Researcher: The target is NADP-dependent isocitrate dehydrogenase from Enterobacteriaceae.

Target sequence: MESKVVVPAEGKKITLQNGKINVPHNPIIPFIEGDGIGVDVTPAMLKVVDAAVEKAYKGERKISWMEIYTGEKSTHVYGQDVWLPAETLDLIRDYRVAIKGH

Starting nanobody, numbered sequentially: QLQLVESGGGLVQPGGSLRLSCEASGFTLSDYNNYWYRQAPGKQRELVAFISKGGSTKYADSVKGRFTISRDNAKNTVYLQMNSLRPEDTAIYYCVTLFEIGMILTVYWGKGTPVTVSS

Predicted starting complex, target first:
Amino acid sequence: MESKVVVPAEGKKITLQNGKINVPHNPIIPFIEGDGIGVDVTPAMLKVVDAAVEKAYKGERKISWMEIYTGEKSTHVYGQDVWLPAETLDLIRDYRVAIKGH
Amino acid sequence: QLQLVESGGGLVQPGGSLRLSCEASGFTLSDYNNYWYRQAPGKQRELVAFISKGGSTKYADSVKGRFTISRDNAKNTVYLQMNSLRPEDTAIYYCVTLFEIGMILTVYWGKGTPVTVSS
């Protein structure tokens, strides 16, 4: 199965080394839009987080968001009965964390 | 430390039954969504069964009516009862817990337990 996720051109993975989390200045963080109101709320949530990060670090750090899929949106991207693709779980594990809109 | 340990796999004849167990330590399984995935030789991993923290279940079409996911909260264990087994059910079966804390998601996979259905 071909990957349906677009990895951002900029940014680096959060890494785990000897039990310690290393967060780069421009981390790639997966996000899931969510179903229902999540379609509307998630873009606003990302903007709020982006603004908070810009303010906290005086524009020296930023997040590179990467959309991953579950639920109804996943069935449109991957196929009718694929509401939690293994790729989504692999990316959550590999990128250490993900954020889900409601 | 957090652990998911699967057991109960083995060799079984077509039409037979197996019960897989996934025991968690270091966290309470019933606080989270729990899944069984499988990977047949040369294939991608696929979702087999799901049980929500609220107890709702869902199954892949290929196993509906033959497999049952359940949870024993006192034993902190999730089960997969597999009946009427077919050769195409041959795979490594993985227990997965998706941690959702607020809007933050992380995931933990077990090591897997092999199941072979062969005459």

All structures and outcomes here are model predictions, untested by experiment.

The first step puts phenylalanine in place of the binder's Thr106, a CDR3 residue resting against target Val97. What does that do to the strength of the complex?

Modeller: Nothing notable is predicted. The ring only grazes target Ile92, Arg96 and Val97, so its extra bulk probably buries little. The starting design remains the reference, the best so far, on which each step builds.

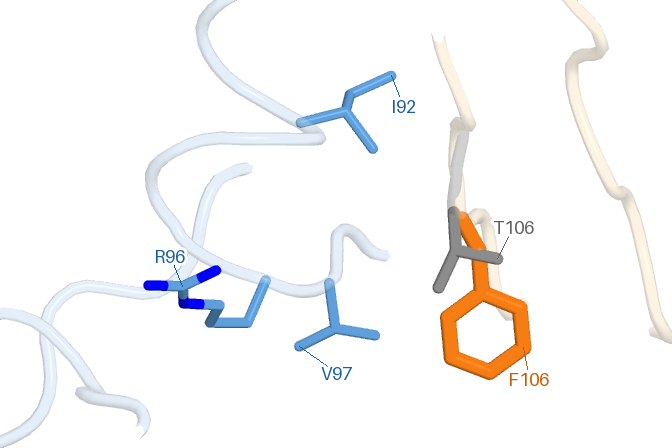
Phenylalanine (orange) in place of Thr106 (gray), with target Ile92, Arg96 and Val97 (blue). Only one of the repeated predictions is pictured each time, with dashes for its possible hydrogen bonds; the description keeps to bonds found in a majority of the models.

Researcher: The binder's Val107 lies against Leu89, Ile92 and Arg93 on a target helix. Does phenylalanine in its place reduce binding?

Modeller: Yes, predicted binding falls sharply. No reliable pose emerges, possibly because the ring cannot fit against the helix.

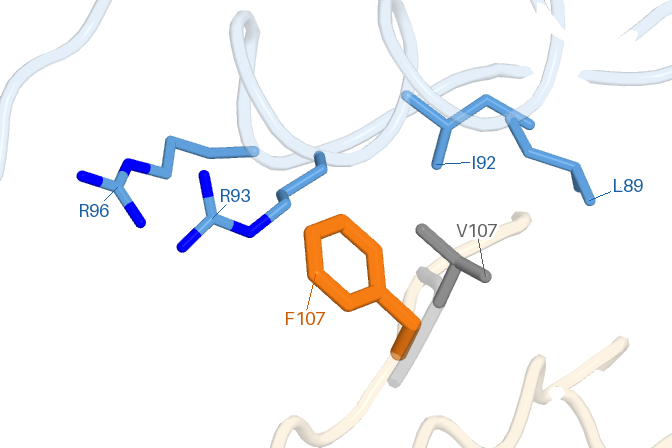
Phenylalanine in place of Val107, with target Leu89, Ile92, Arg93 and Arg96.

Researcher: Might a variant with threonine in place of that same Val107 bind more poorly?

Modeller: Yes, poorer binding is expected, so valine stays. Threonine keeps target Leu89 and Ile92 but loses Arg93. It resembles valine in shape, so the likely cost is a hydroxyl on a hydrophobic surface.

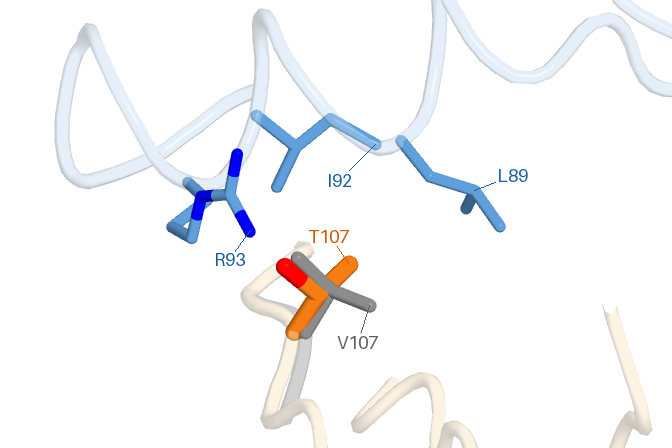
Threonine in place of Val107, with target Leu89, Ile92 and Arg93.

Researcher: Take methionine in place of Phe50, leucine in place of Ile104 and phenylalanine in place of Thr106. Phe50, in CDR2, meets target Trp83; the other two meet target Val97. What happens to the complex?

Modeller: It is predicted to strengthen, and this becomes the reference. Met50 and Phe106 keep those partners, Leu104 spans Val97 and Ile99 on the target's strand, and binder Leu105 gains target Ile32. Broader hydrophobic coverage may explain the gain, though this step isolates no single replacement.

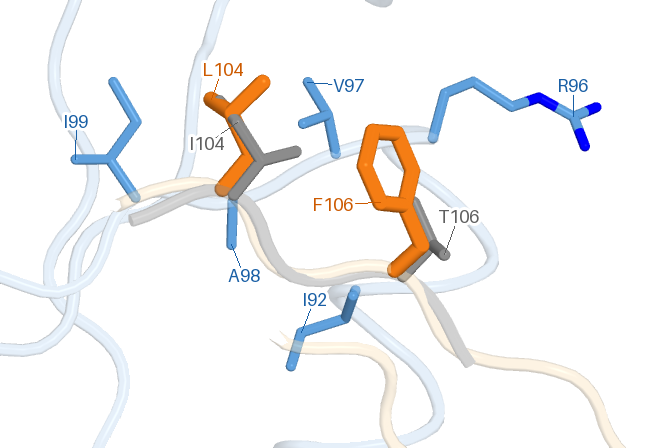
Leucine in place of Ile104 and phenylalanine in place of Thr106, with target Val97, Ala98 and Ile99.

Researcher: The binder's Leu98, in CDR3, brushes target Leu89 and Ile92, while its Phe106 covers target Val97. Does arginine in place of Leu98, with threonine in place of Phe106, reduce binding?

Modeller: Yes, greatly in the prediction, and no dependable pose results. Threonine was tolerated earlier, so suspicion falls on arginine bringing charge beside the helix's hydrophobic face.

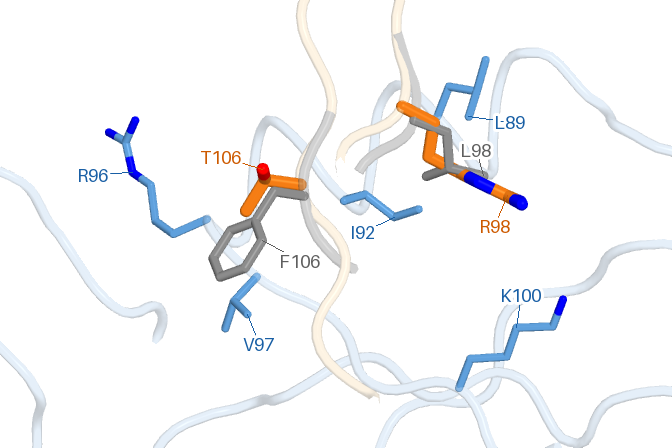
Arginine in place of Leu98 and threonine in place of Phe106, with target Leu89, Ile92 and Val97.

Researcher: Consider arginine in place of Tyr35, glycine in place of Met50 and glutamine in place of Met103. The originals touch target Leu84, Trp83 and Met45 respectively, and Met103 shares a backbone hydrogen bond with target Lys100. Might this variant bind more poorly?

Modeller: Yes, poorer binding is expected. Arg35 still reaches target Leu84, Gln103 adds a hydrogen bond to the Lys100 backbone, and binder Val96 gains target Leu89. But position 50 loses target Trp83, 103 loses Met45 and 104 loses Ile99, which plausibly outweighs those gains.

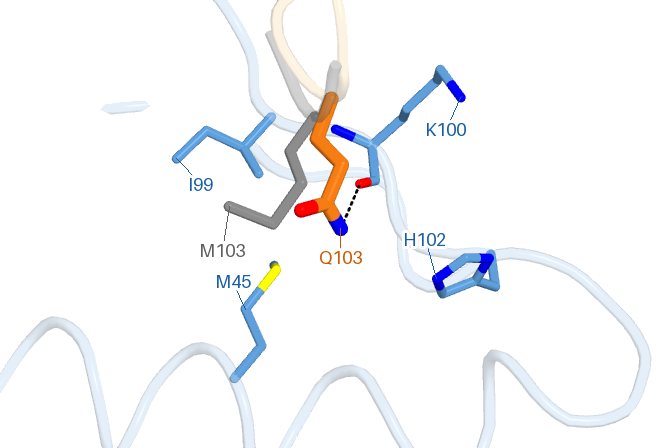
Glutamine in place of Met103, with target Met45, Ile99 and Lys100.

Researcher: Now asparagine in place of Tyr35, valine in place of Leu98 and leucine in place of Phe106. On the target, the first meets Leu84, the second skims Leu89 and Ile92, and the third meets Val97. What does this do to the complex?

Modeller: It is predicted to weaken it. Val98 settles against target Leu89, and binder Glu100 forms a salt bridge with target Lys100. However, Asn35 and Leu106 make only glancing contact, and binder Leu104 and Leu105 lose target Ile99 and Ile32. Thinner hydrophobic packing is the likely cause, with blame unresolved among the three.

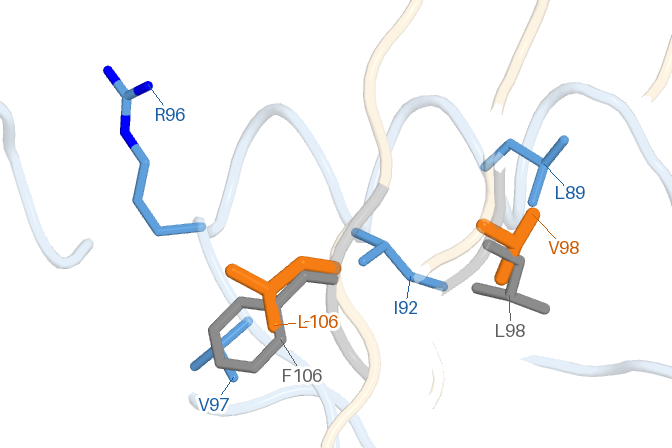
Valine in place of Leu98 and leucine in place of Phe106, with target Leu89, Ile92 and Val97.

Researcher: Does tryptophan in place of Tyr35, against target Leu84, with lysine in place of Leu98, near target Leu89 and Ile92, reduce binding?

Modeller: Yes, modelled binding drops steeply. Trp35 keeps Leu84 and Lys98 scarcely reaches Leu89, while binder Leu47 and Leu105 lose target Trp83 and Ile32. Positive charge at 98 is again suspect, although the larger ring may contribute.

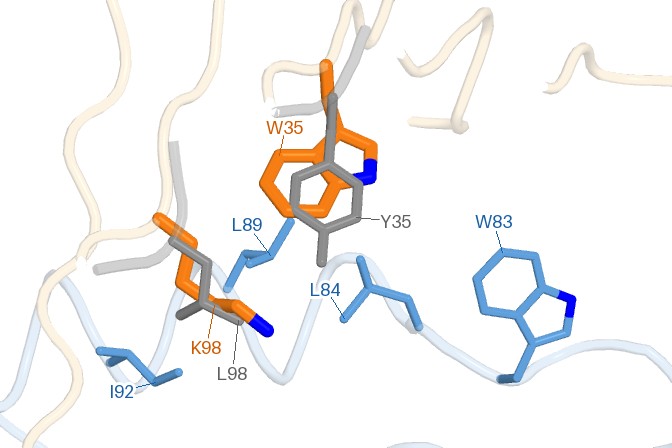
Tryptophan in place of Tyr35 and lysine in place of Leu98, with target Trp83, Leu84 and Leu89.

Researcher: Might valine alone in place of Leu98, at the edge of target Leu89 and Ile92, give poorer binding?

Modeller: No; it is expected to bind better, and becomes the reference. Val98 only brushes Leu89, and binder Leu105 loses target Ile32, so the contacts don't explain the gain.

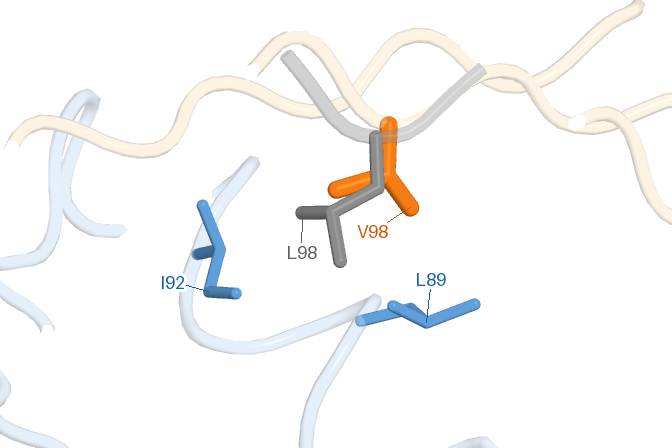
Valine in place of Leu98, with target Leu89 and Ile92.

Researcher: Next come valine in place of Met103, alanine in place of Leu104 and asparagine in place of Phe106. Together the originals contact target Met45, Val97, Ile99 and Lys100. What happens to the strength of the complex?

Modeller: It is computed to fall greatly. Val103 keeps the backbone bond but trades target Met45 for Ile99. Ala104 and Asn106 hardly reach the target, and binder Trp109 loses a hydrogen bond to target Asp90. Smaller or polar side chains probably leave the strand poorly covered.

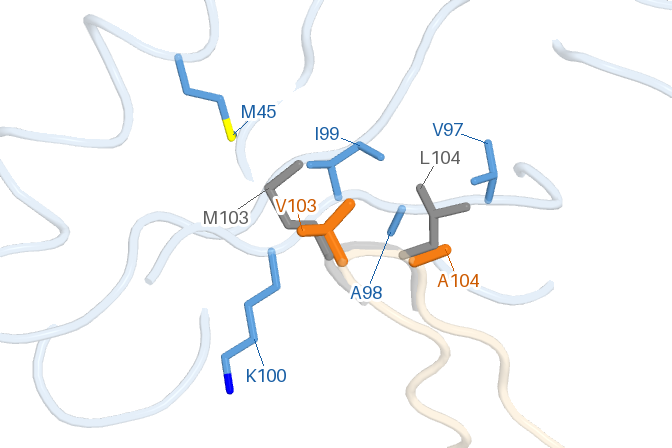
Valine in place of Met103 and alanine in place of Leu104, with target Met45, Val97 and Ile99.

Researcher: Take phenylalanine in place of Met50, isoleucine in place of Leu104 and asparagine in place of Phe106. Met50 touches target Trp83, and the others cover target Val97 and Ile99. Does this reduce binding?

Modeller: Yes, a large reduction is predicted. Phe50 retains Trp83, but Ile104 and Asn106 merely skim the target. Binder Trp109 loses its bond to target Asp90, though binder Arg45 gains target Ala86. A looser hold on the strand again seems responsible.

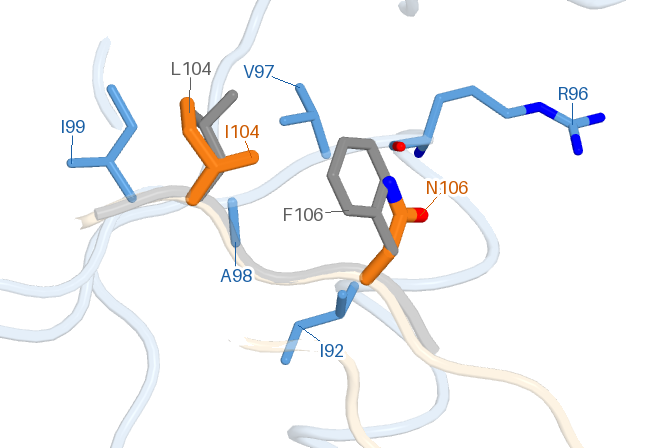
Isoleucine in place of Leu104 and asparagine in place of Phe106, with target Arg96, Val97 and Ile99.

Researcher: Might isoleucine alone in place of Leu104, which spans target Val97 and Ile99, bind more poorly?

Modeller: Yes, poorer binding is expected. Ile104 keeps only Val97, which binder Phe106 loses, and binder Trp109's hydrogen bond disappears. The two side chains are isomers, so shape probably matters: leucine branches farther from the backbone and may bridge the pair more easily.

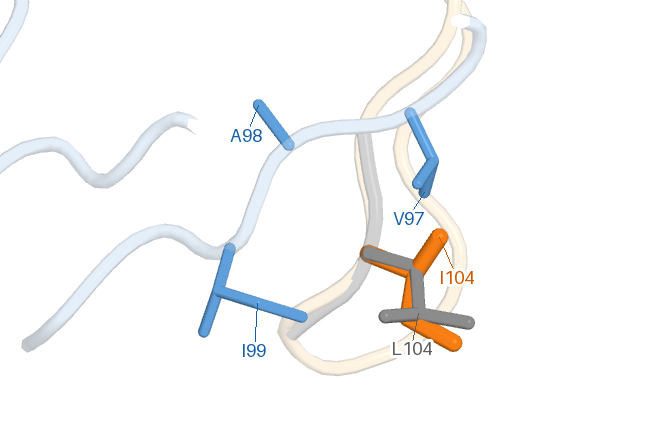
Isoleucine in place of Leu104, with target Val97, Ala98 and Ile99.

Researcher: Consider phenylalanine in place of Tyr35, aspartate in place of Leu104 and proline in place of Phe106. Tyr35 meets target Leu84, and the others that same strand. What does this do to the complex?

Modeller: It is predicted to weaken it severely, leaving the pose uncertain. Aspartate would put charge against hydrophobic residues, and proline could distort the backbone's pairing with the strand, but neither is isolated.

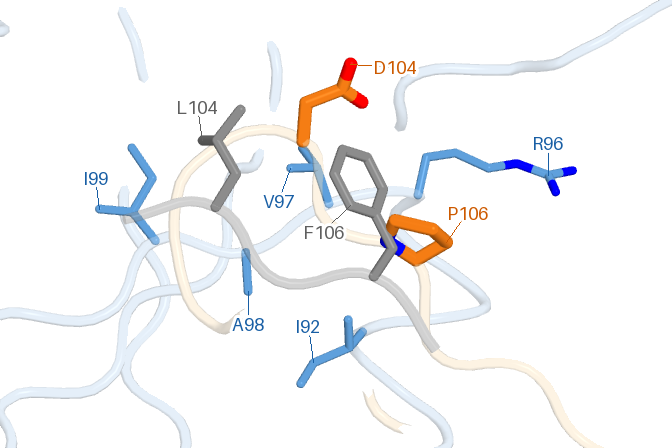
Aspartate in place of Leu104 and proline in place of Phe106, laid onto the reference's pose, with target Val97, Ala98 and Ile99.

Researcher: The binder's Lys58, in CDR2, lies against target Trp83. Its Leu105 contacts target Ile92, Ala98 and Lys100, with a backbone hydrogen bond to Ala98. Does phenylalanine in place of Lys58, with isoleucine in place of Leu105, reduce binding?

Modeller: No, predicted binding increases, and both replacements join the reference. Each keeps its predecessor's partners. An aromatic ring may suit Trp83 better than lysine does, or isoleucine may fit more snugly between helix and strand; their contributions can't be separated.

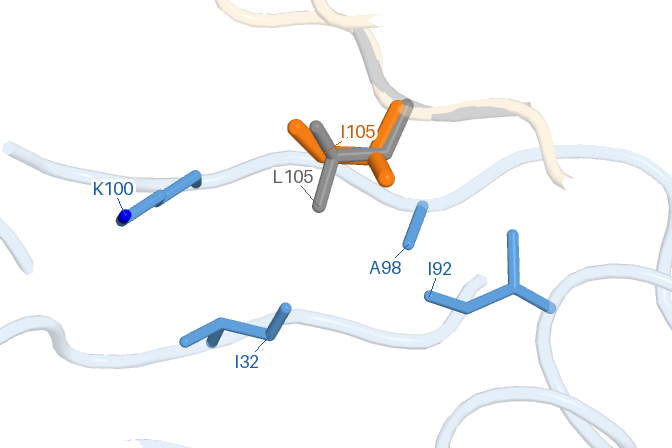
Isoleucine in place of Leu105, with target Ile32, Ile92, Ala98 and Lys100.

Researcher: Might tyrosine in place of Phe58, on target Trp83, with isoleucine in place of Val107, on target Leu89 and Ile92, give poorer binding?

Modeller: Yes, far poorer binding is expected, with no trustworthy pose. Crowding at 107 would fit the earlier phenylalanine result, though tyrosine's hydroxyl could also matter.

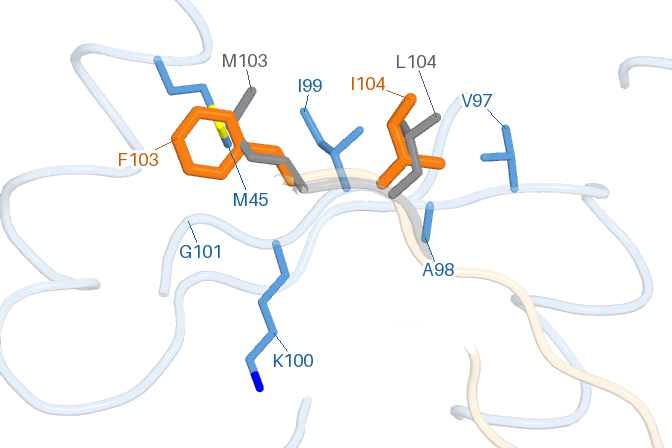
Isoleucine in place of Val107, with target Leu89, Ile92 and Arg93.

Researcher: From the same reference, take leucine in place of Val98, phenylalanine in place of Met103 and isoleucine in place of Leu104. On the target, the first grazes Leu89, the second meets Met45 and Lys100, and the third spans Val97 and Ile99. What happens to the complex?

Modeller: It is predicted to weaken greatly. Phe103 keeps its partners and Leu98 brushes the helix, but Ile104 only skims the strand and binder Phe106 loses target Val97. Binder Glu100 and Val107 gain target Lys100 and Arg93 without compensating. Undoing two individually favored choices may account for the loss, so phenylalanine's role is unclear.

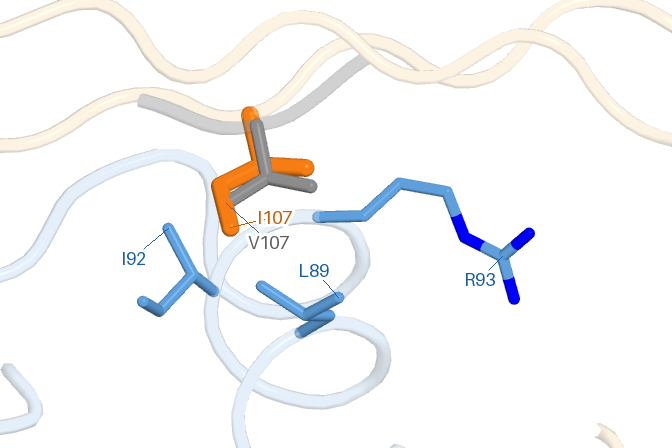
Isoleucine in place of Val107, with target Leu89, Ile92 and Arg93.

Researcher: Which design is best overall?

Modeller: The one carrying Met50, Phe58, Val98, Leu104, Ile105 and Phe106. It has a confidently modelled interface and is predicted to bind far better than the start.

Its sequence: QLQLVESGGGLVQPGGSLRLSCEASGFTLSDYNNYWYRQAPGKQRELVAMISKGGSTFYADSVKGRFTISRDNAKNTVYLQMNSLRPEDTAIYYCVTVFEIGMLIFVYWGKGTPVTVSS

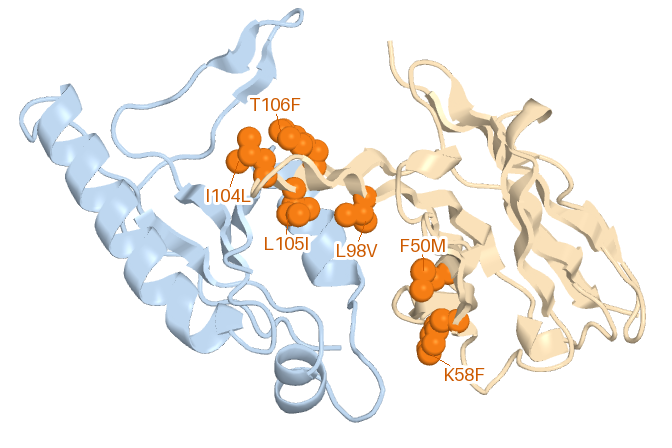
The final complex, with the target pale blue, the binder pale orange and the changed side chains as orange spheres.

Researcher: What does this target want from a binder?

Modeller: The predictions favor a hydrophobic CDR3 whose backbone at 103 and 105 pairs with target Lys100 and Ala98. They favor methionine at 103 against target Met45, leucine at 104 across target Val97 and Ile99, an aliphatic residue at 105, and compact valines at 98 and 107 beside the helix. Position 106 accepts phenylalanine or threonine.

Elsewhere, binder Tyr35, Tyr37, Leu47 and Phe58 hold the target's Trp83 and Leu84 loop, binder Trp109 rests on the helix, and binder Arg45 forms a salt bridge with target Asp90.

The predictions disfavor bulk or polarity at 107 and isoleucine at 104. Judging only from combined replacements, they also disfavor positive charge at 98 and small, polar or backbone-distorting replacements along the strand-facing stretch of CDR3.